User: The target is a bacterial HTH LytTR-type domain-containing protein, possibly just one domain of it, and the binder is a nanobody.

Target: MKINEYQQDDILEDRIDFYYRRKTQEVTDILDFLKKHRLRLSGKTNEREILFSLNEVYYFESVDKKIFAYLEHEVVQIDDLRLQDLENAYFELGFIRVNKSTVLNVYKINALKPALNMRVVALLDNGEKIQINRSYKAKFNSFLNMMNQGGF

Starting nanobody: QVQLVESGGGLVQAGGSLRLSCAASGLTFRLYTMGWFRQAPGKEREFVAAIFSDGNADYADSVKGRFTISRDNSKNTQYLQMNSLKPEDTAVYYCAAGNLFISGEPDDYDYWGQGTQVTVSS

Structure prediction before any mutation:
Amino acid sequence: MKINEYQQDDILEDRIDFYYRRKTQEVTDILDFLKKHRLRLSGKTNEREILFSLNEVYYFESVDKKIFAYLEHEVVQIDDLRLQDLENAYFELGFIRVNKSTVLNVYKINALKPALNMRVVALLDNGEKIQINRSYKAKFNSFLNMMNQGGF
Amino acid sequence: QVQLVESGGGLVQAGGSLRLSCAASGLTFRLYTMGWFRQAPGKEREFVAAIFSDGNADYADSVKGRFTISRDNSKNTQYLQMNSLKPEDTAVYYCAAGNLFISGEPDDYDYWGQGTQVTVSS
């Protein structure tokens, strides 16, 4: 892959132009990273508002009709959204509903393992474990296979 | 596009060893169960071994103790080490990939390689 970098003091905004012959998985991964980096969310902790990028999110969780984003070292409450809104908005960026309360970032999964009652446990790269419930398994399988077809 | 490419097949004398490789591209390799199947002339395709996302492995009874499956997620590659080979092991060996607890049934695997010939002479 050829990479060119140019500094120009008179441009209105920083830019990336990406040219590719085929939309391979490598190209899709780069594009998804760039898109997620640009997507900023705000939420709050007990002490302050936090601005974070979508790339930092391991999963979203609904607790008592409130939405929380789980980051590496922080849990941030997001106002005025439902879990379904996040699922629909970020589906093409690797976010998938895996149970009633959780939308999971598949790029954060290190491994999948079986669990009791035909469930699946996603082992995240930060050591957390997220359950993929039995009724969500088929959707999850289709989602992984869809990603292989050159992304969304 | 998903591609599975086998290599390492060939001719070997009985009692010998071979190591098969399957290089994968176009899938999130670490999340897939990887498998090996084989098909001898005039026979149905049969399960040989599988290695799950978490690294646990399963083997057909006919190869237990002689074959070892492994994976290297950093290279998107799985391997089949075949020791103590017998003429009965002669077949085309196929790499396969499926997700979420694939059993030894061919229909549970979504992606297949083109196969590599293994021939074990007496």

Where do they meet?

Advisor: The site spans the target's strand from Asn110 to Pro114 and the helix carrying Asn141, Leu144, Asn145 and Asn148. Numbering is sequential along each chain, with no antibody scheme. All structures and binding effects here are computed rather than measured.

User: Call the best design so far the parent. I'm considering ordering a variant with leucine 31 to tyrosine in CDR1 and asparagine 99 to serine in CDR3. Leu31 nestles against target Ile109, Leu112 and Leu144, while Asn99 hydrogen-bonds to target Asn141 and Asn145. Does it bind better or worse?

Advisor: Far worse, by prediction, and no reliable pose emerges. Tyrosine may crowd the hydrophobic patch, or serine may fall short of its partners.

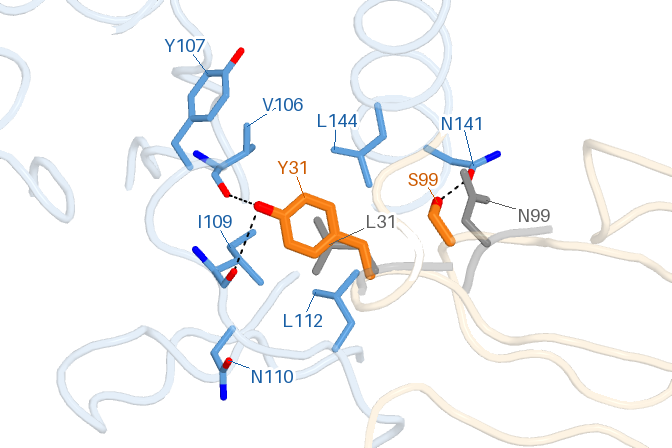
Leucine 31 to tyrosine and asparagine 99 to serine, with old side chains gray, new ones orange, and target residues, including Leu112 and Asn141, blue. In every panel, a dashed line is a polar contact in that particular model; the text follows the consensus of the predictions, so the two can differ.

User: Do leucine 100 to asparagine and isoleucine 102 to proline, in CDR3, help or harm? Leu100 lies against target Val120, Lys137, Phe140 and Asn141; Ile102 has no lasting contact.

Advisor: They are predicted to help, and this variant becomes the parent. Asn100 only grazes target Asn141, Pro102 makes no steady contact, and binder Asn99 loses a hydrogen bond to Asn141, though it bonds to that residue's backbone. The contacts don't explain the gain; proline might steady the loop.

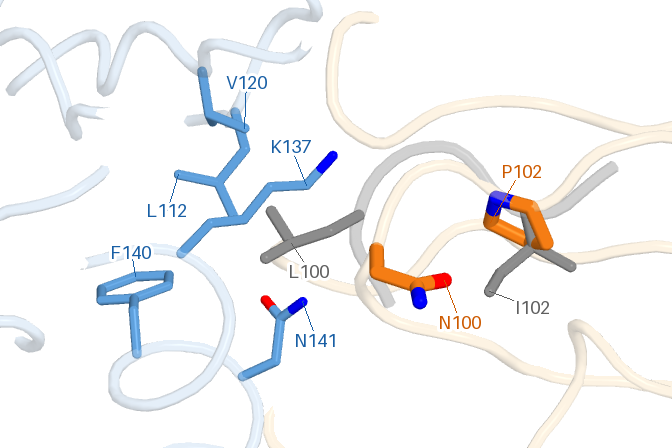
Leucine 100 to asparagine and isoleucine 102 to proline, with target Val120 and Asn141.

User: Is binding enhanced by glycine 26 to alanine in CDR1 with serine 53 to aspartate in CDR2? Gly26 brushes target Gln25 and Asn148; Ser53 hydrogen-bonds to target Leu112's backbone.

Advisor: No, predicted binding is greatly diminished, with no dependable pose. A negative charge may be unwelcome so near the strand's carbonyls.

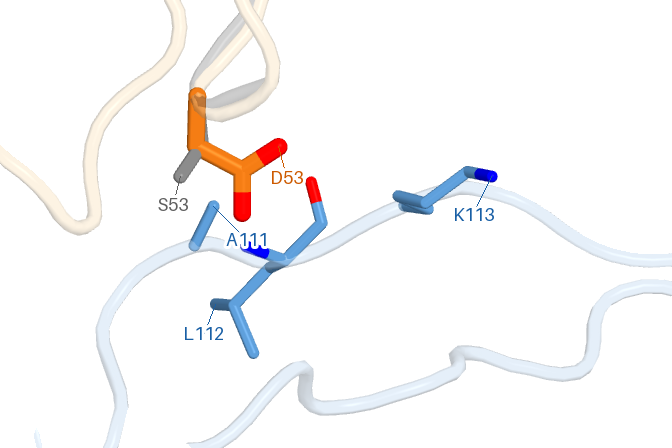
Serine 53 to aspartate, laid onto the parent's pose beside target Leu112.

User: Does a variant with alanine 57 to threonine in CDR2 and aspartate 107 to glutamate in CDR3 outperform the parent? Neither position steadily touches the target.

Advisor: No, they are predicted to perform alike, so the parent stays. The new residues also sit outside the interface, which probably explains it.

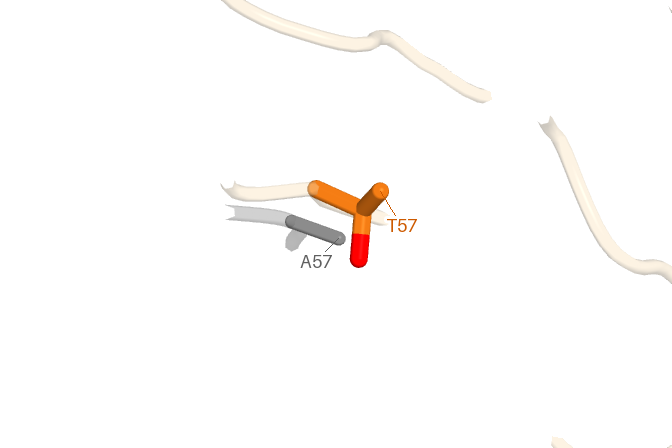
Alanine 57 to threonine, with no target residue close enough to draw.

User: Is binding preserved with arginine 30 to valine in CDR1 and asparagine 99 to threonine? Arg30 hydrogen-bonds to target Ile109's backbone and rests on Asn110; Asn99 bonds to the target helix.

Advisor: No, modelled binding is reduced. Val30 only skims those partners, and Thr99 touches target Asn141 and Leu144 without hydrogen bonds. Lost bonds at either position could be responsible.

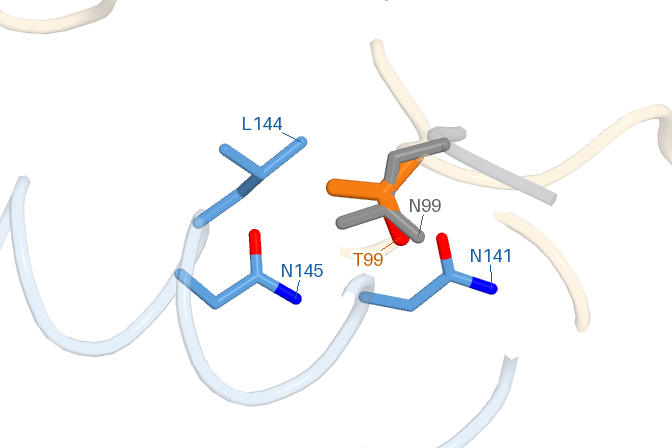
Asparagine 99 to threonine, with target Asn141, Leu144 and Asn145.

User: Is binding better or worse with glycine 26 to glutamine and, in CDR3, tyrosine 111 to arginine? Gly26 hardly reaches the target, while Tyr111 hydrogen-bonds to its Asn145 and Asn148.

Advisor: Worse; predicted binding drops steeply, leaving the pose uncertain. Arginine can donate hydrogen bonds, but perhaps not with the geometry that tyrosine's rigid ring provides.

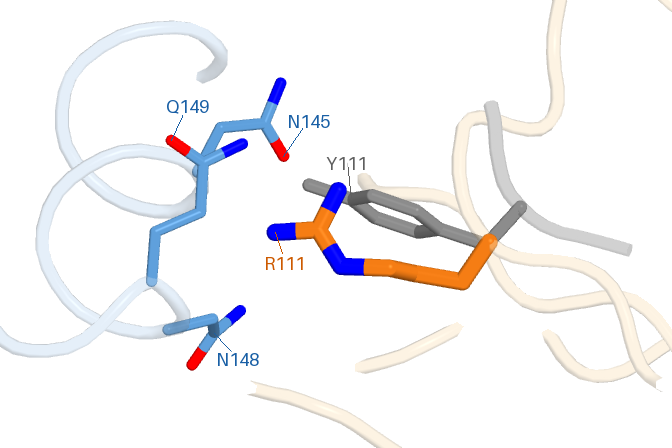
Tyrosine 111 to arginine, with target Asn145 and Asn148.

User: Tell me plainly whether arginine 30 to isoleucine with tyrosine 111 to leucine helps or harms. Arg30 bonds to target Ile109, and Tyr111 to the helix asparagines.

Advisor: It harms predicted binding severely, and no convincing pose appears. Neither new side chain can hydrogen-bond, so two anchors may go at once.

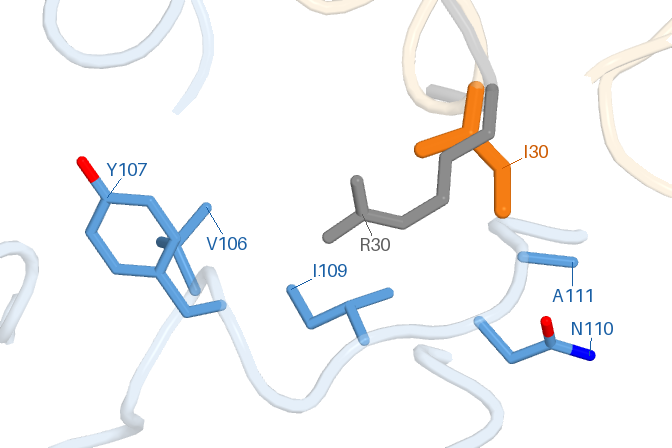
Arginine 30 to isoleucine, laid onto the parent's pose near target Ile109 and Asn110.

User: Do serine 53 to valine and asparagine 100 to leucine enhance binding? Ser53 bonds to target Leu112, and Asn100 grazes target Asn141.

Advisor: No, computed binding is sharply diminished, without a trustworthy pose. The starting design accommodates Leu100, so suspicion falls on valine, which is branched and lacks serine's hydroxyl.

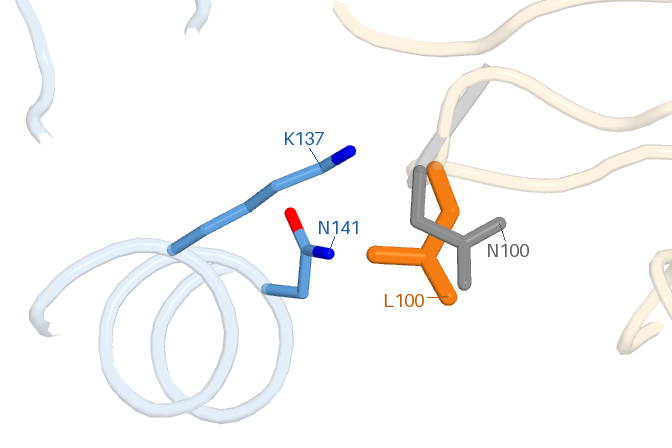
Asparagine 100 to leucine, laid onto the parent's pose near target Lys137 and Asn141.

User: Does threonine 28 to isoleucine in CDR1, with alanine 57 to threonine, outperform the parent? Thr28 just reaches target Asn148; Ala57 has no steady partner.

Advisor: Yes, by a wide predicted margin, and both replacements enter the parent. Ile28 settles against target Tyr107 and Met147, while binder Arg30 and Tyr32 gain hydrogen bonds to the backbones of target Tyr107 and Leu144, respectively. Thr57 remains out of contact, so the new hydrophobic packing is the likelier cause, though it is not tested alone.

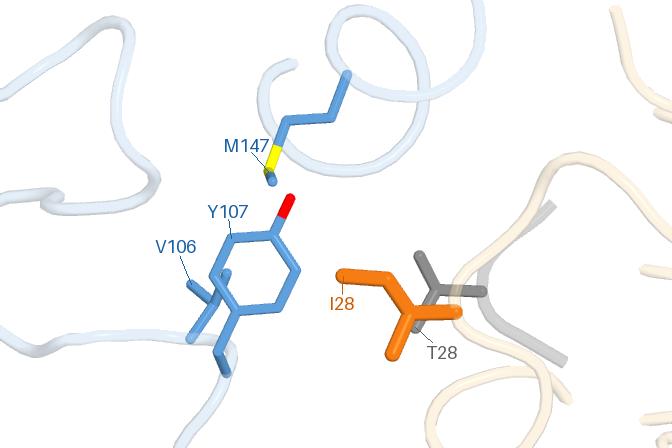
Threonine 28 to isoleucine, with target Tyr107 and Met147.

User: Is binding preserved with isoleucine 28 to tyrosine and tyrosine 111 to valine? Ile28 covers target Tyr107 and Met147; Tyr111 bonds to target Asn145 and Asn148.

Advisor: No, it is predicted to be much reduced. Tyr28 keeps both partners, but Val111 loses contact, and binder Asp110 loses its bond to target Asn145. A weaker hold on the helix seems the likely reason.

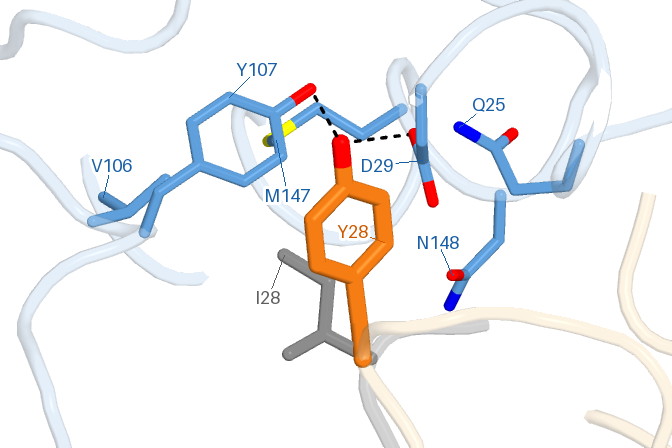
Isoleucine 28 to tyrosine, with target Tyr107 and Met147.

User: Would leucine 31 to isoleucine with asparagine 99 to glutamine bind better or worse? Leu31 occupies the target's hydrophobic patch, and Asn99 bonds to its Asn141 and Asn145.

Advisor: Far worse, the prediction says. Both keep their partners, yet binder Tyr32 loses its bonds to target Leu144 and Asn145, and binder Asp110 its bond to Asn145. Altered branching or extra length may nudge these neighbours out of position.

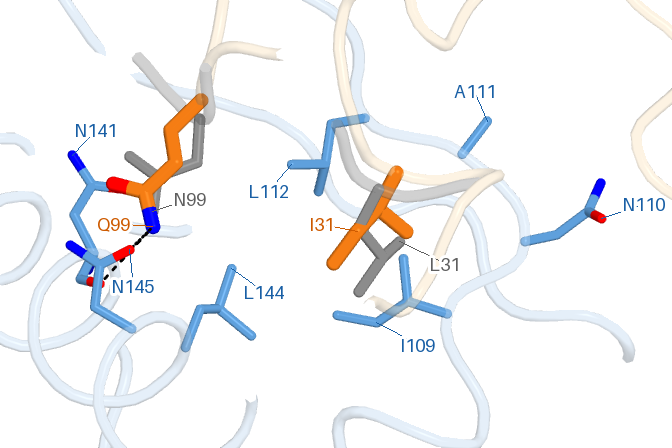
Leucine 31 to isoleucine and asparagine 99 to glutamine, with target Leu112, Leu144 and Asn145.

User: Do glycine 26 to leucine and asparagine 99 to isoleucine help or harm? Gly26 skims target Gln25 and Asn148; Asn99 bonds to the helix.

Advisor: Neither, really, in the prediction, so the parent stays. Leu26 remains peripheral, and Ile99 rests on target Asn141 and Leu144. Position 99's hydrogen bonds vanish, as does one each from binder Tyr32 and Tyr111. Binder Leu27 may compensate by meeting target Gln25 and Met147 and bonding through its backbone to Asn148.

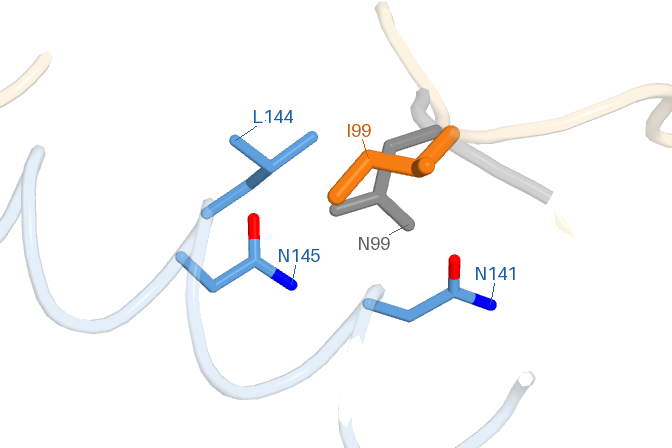
Asparagine 99 to isoleucine, with target Asn141 and Leu144.

User: Is binding enhanced by isoleucine 28 to valine with phenylalanine 101 to leucine in CDR3? Ile28 contacts target Tyr107 and Met147; Phe101 lies across target Leu112, Lys113, Pro114 and Val120.

Advisor: No, expected binding falls greatly, and the pose is unresolved. Both replacements stay hydrophobic but shrink, perhaps leaving their patches underfilled.

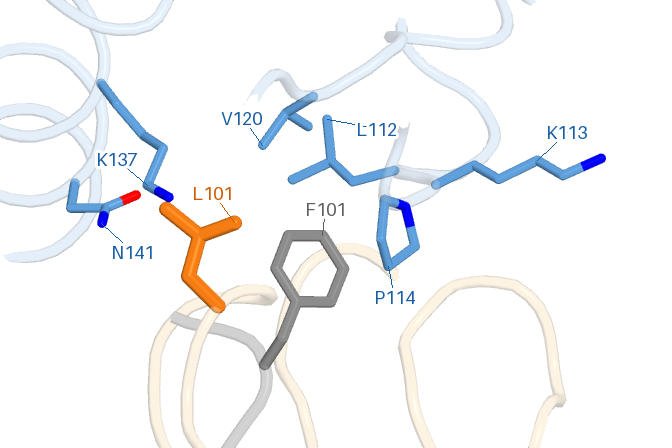
Phenylalanine 101 to leucine, with target Leu112, Pro114 and Val120.

User: Does glycine 26 to tyrosine with asparagine 99 to alanine outperform the parent? Again, Gly26 brushes the site's edge and Asn99 bonds to the helix.

Advisor: No, it is predicted to underperform. Tyr26 leans on target Thr24 and Gln25, and binder Ile28 and Tyr32 gain helix contacts. However, Ala99 touches target Asn141 without bonding, and binder Tyr32 and Asp110 each lose a hydrogen bond, which may outweigh the gains.

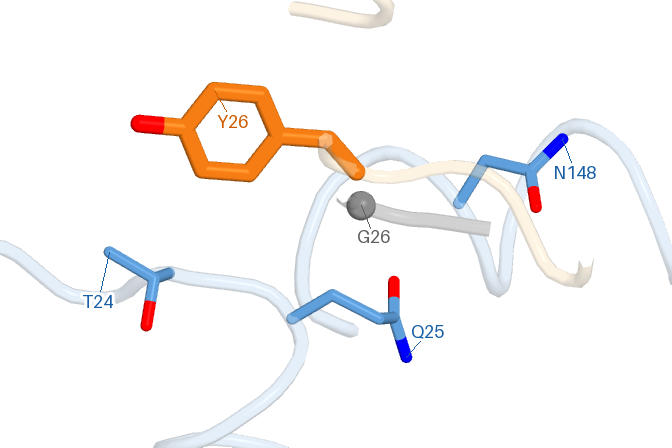
Glycine 26 to tyrosine, with target Thr24 and Gln25.

User: Is binding preserved with serine 53 to valine and aspartate 54 to serine, in CDR2? Ser53 bonds to target Leu112, and Asp54 rests against target Lys113.

Advisor: No, modelled binding is heavily reduced, with no credible pose. Valine again removes the hydroxyl, and losing aspartate may cost an attraction to the lysine.

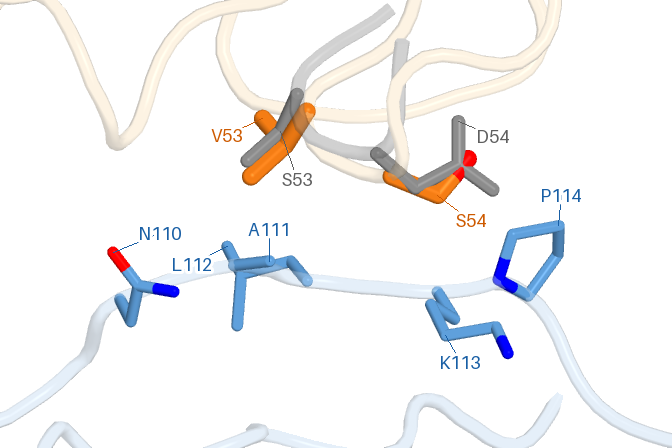
Serine 53 to valine and aspartate 54 to serine, with target Leu112 and Lys113.

User: Is binding better or worse with leucine 27 to alanine and arginine 30 to lysine, in CDR1? Leu27 grazes target Gln25 and Asn148; Arg30 bonds to the backbones of target Tyr107 and Ile109.

Advisor: Much worse, as computed. Ala27 skims target Asp29 and Tyr107. Lys30 keeps the Ile109 bond and gains a salt bridge to target Asp125 but loses the Tyr107 bond, while binder Tyr111 loses its bond to target Asn148. Arginine's broad tip may span two backbone sites better than lysine's single amine.

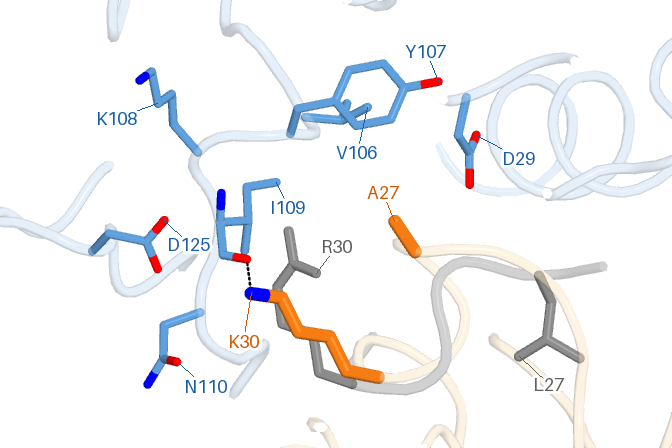
Leucine 27 to alanine and arginine 30 to lysine, with target Tyr107, Ile109 and Asp125.

User: Do leucine 31 to proline and tyrosine 32 to histidine help or harm? Leu31 sits on the hydrophobic patch, and its CDR1 neighbour Tyr32 bonds to target Leu144, Asn145 and Asn148.

Advisor: They harm predicted binding greatly, and no clear pose results. Proline may distort the loop, and histidine may lack tyrosine's reach.

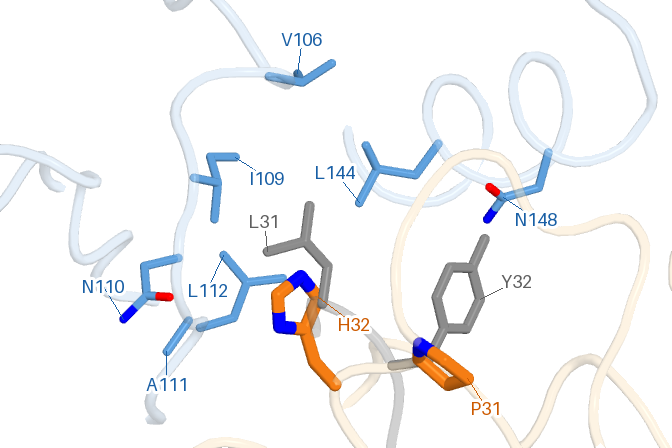
Leucine 31 to proline and tyrosine 32 to histidine, with target Ile109, Leu144 and Asn148.

User: Which design is best overall?

Advisor: The one carrying threonine 28 to isoleucine, alanine 57 to threonine, leucine 100 to asparagine and isoleucine 102 to proline. It is predicted to bind far better than the start, with a confidently modelled interface.

Final nanobody: QVQLVESGGGLVQAGGSLRLSCAASGLIFRLYTMGWFRQAPGKEREFVAAIFSDGNTDYADSVKGRFTISRDNSKNTQYLQMNSLKPEDTAVYYCAAGNNFPSGEPDDYDYWGQGTQVTVSS

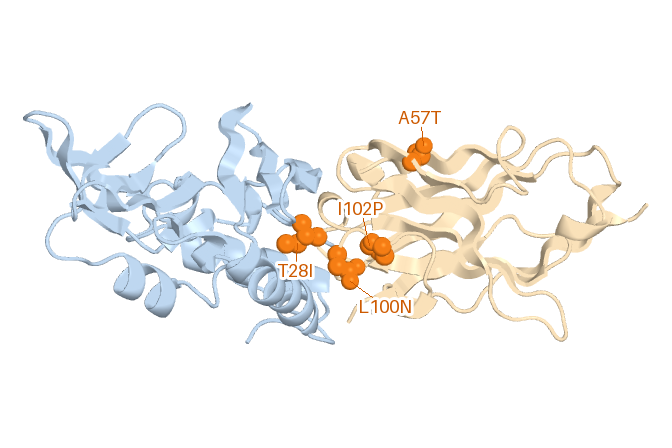
The final complex, with the target pale blue, the binder pale orange and side chains that differ from the start as orange spheres.

User: What does this target want from a binder?

Advisor: The predictions favor well-fitted hydrophobic side chains at three binder positions: Ile28 on target Tyr107 and Met147, Leu31 on target Ile109, Leu112 and Leu144, and Phe101 around target Pro114 and Val120. They also favor hydrogen bonds from binder Arg30 and Ser53 to the target's backbone, and from binder Tyr32, Asp110 and Tyr111 to its helix asparagines. Binder Asn99 joins that network, although isoleucine is tolerated there alongside Leu26.

Because the replacements come in pairs, lessons about single positions are inferences. Still, the predictions argue against shrinking the hydrophobic anchors, putting charge or branching at binder position 53, or giving up Arg30 or Tyr111. Even conservative replacements deserve caution where they could disturb neighbouring hydrogen bonds.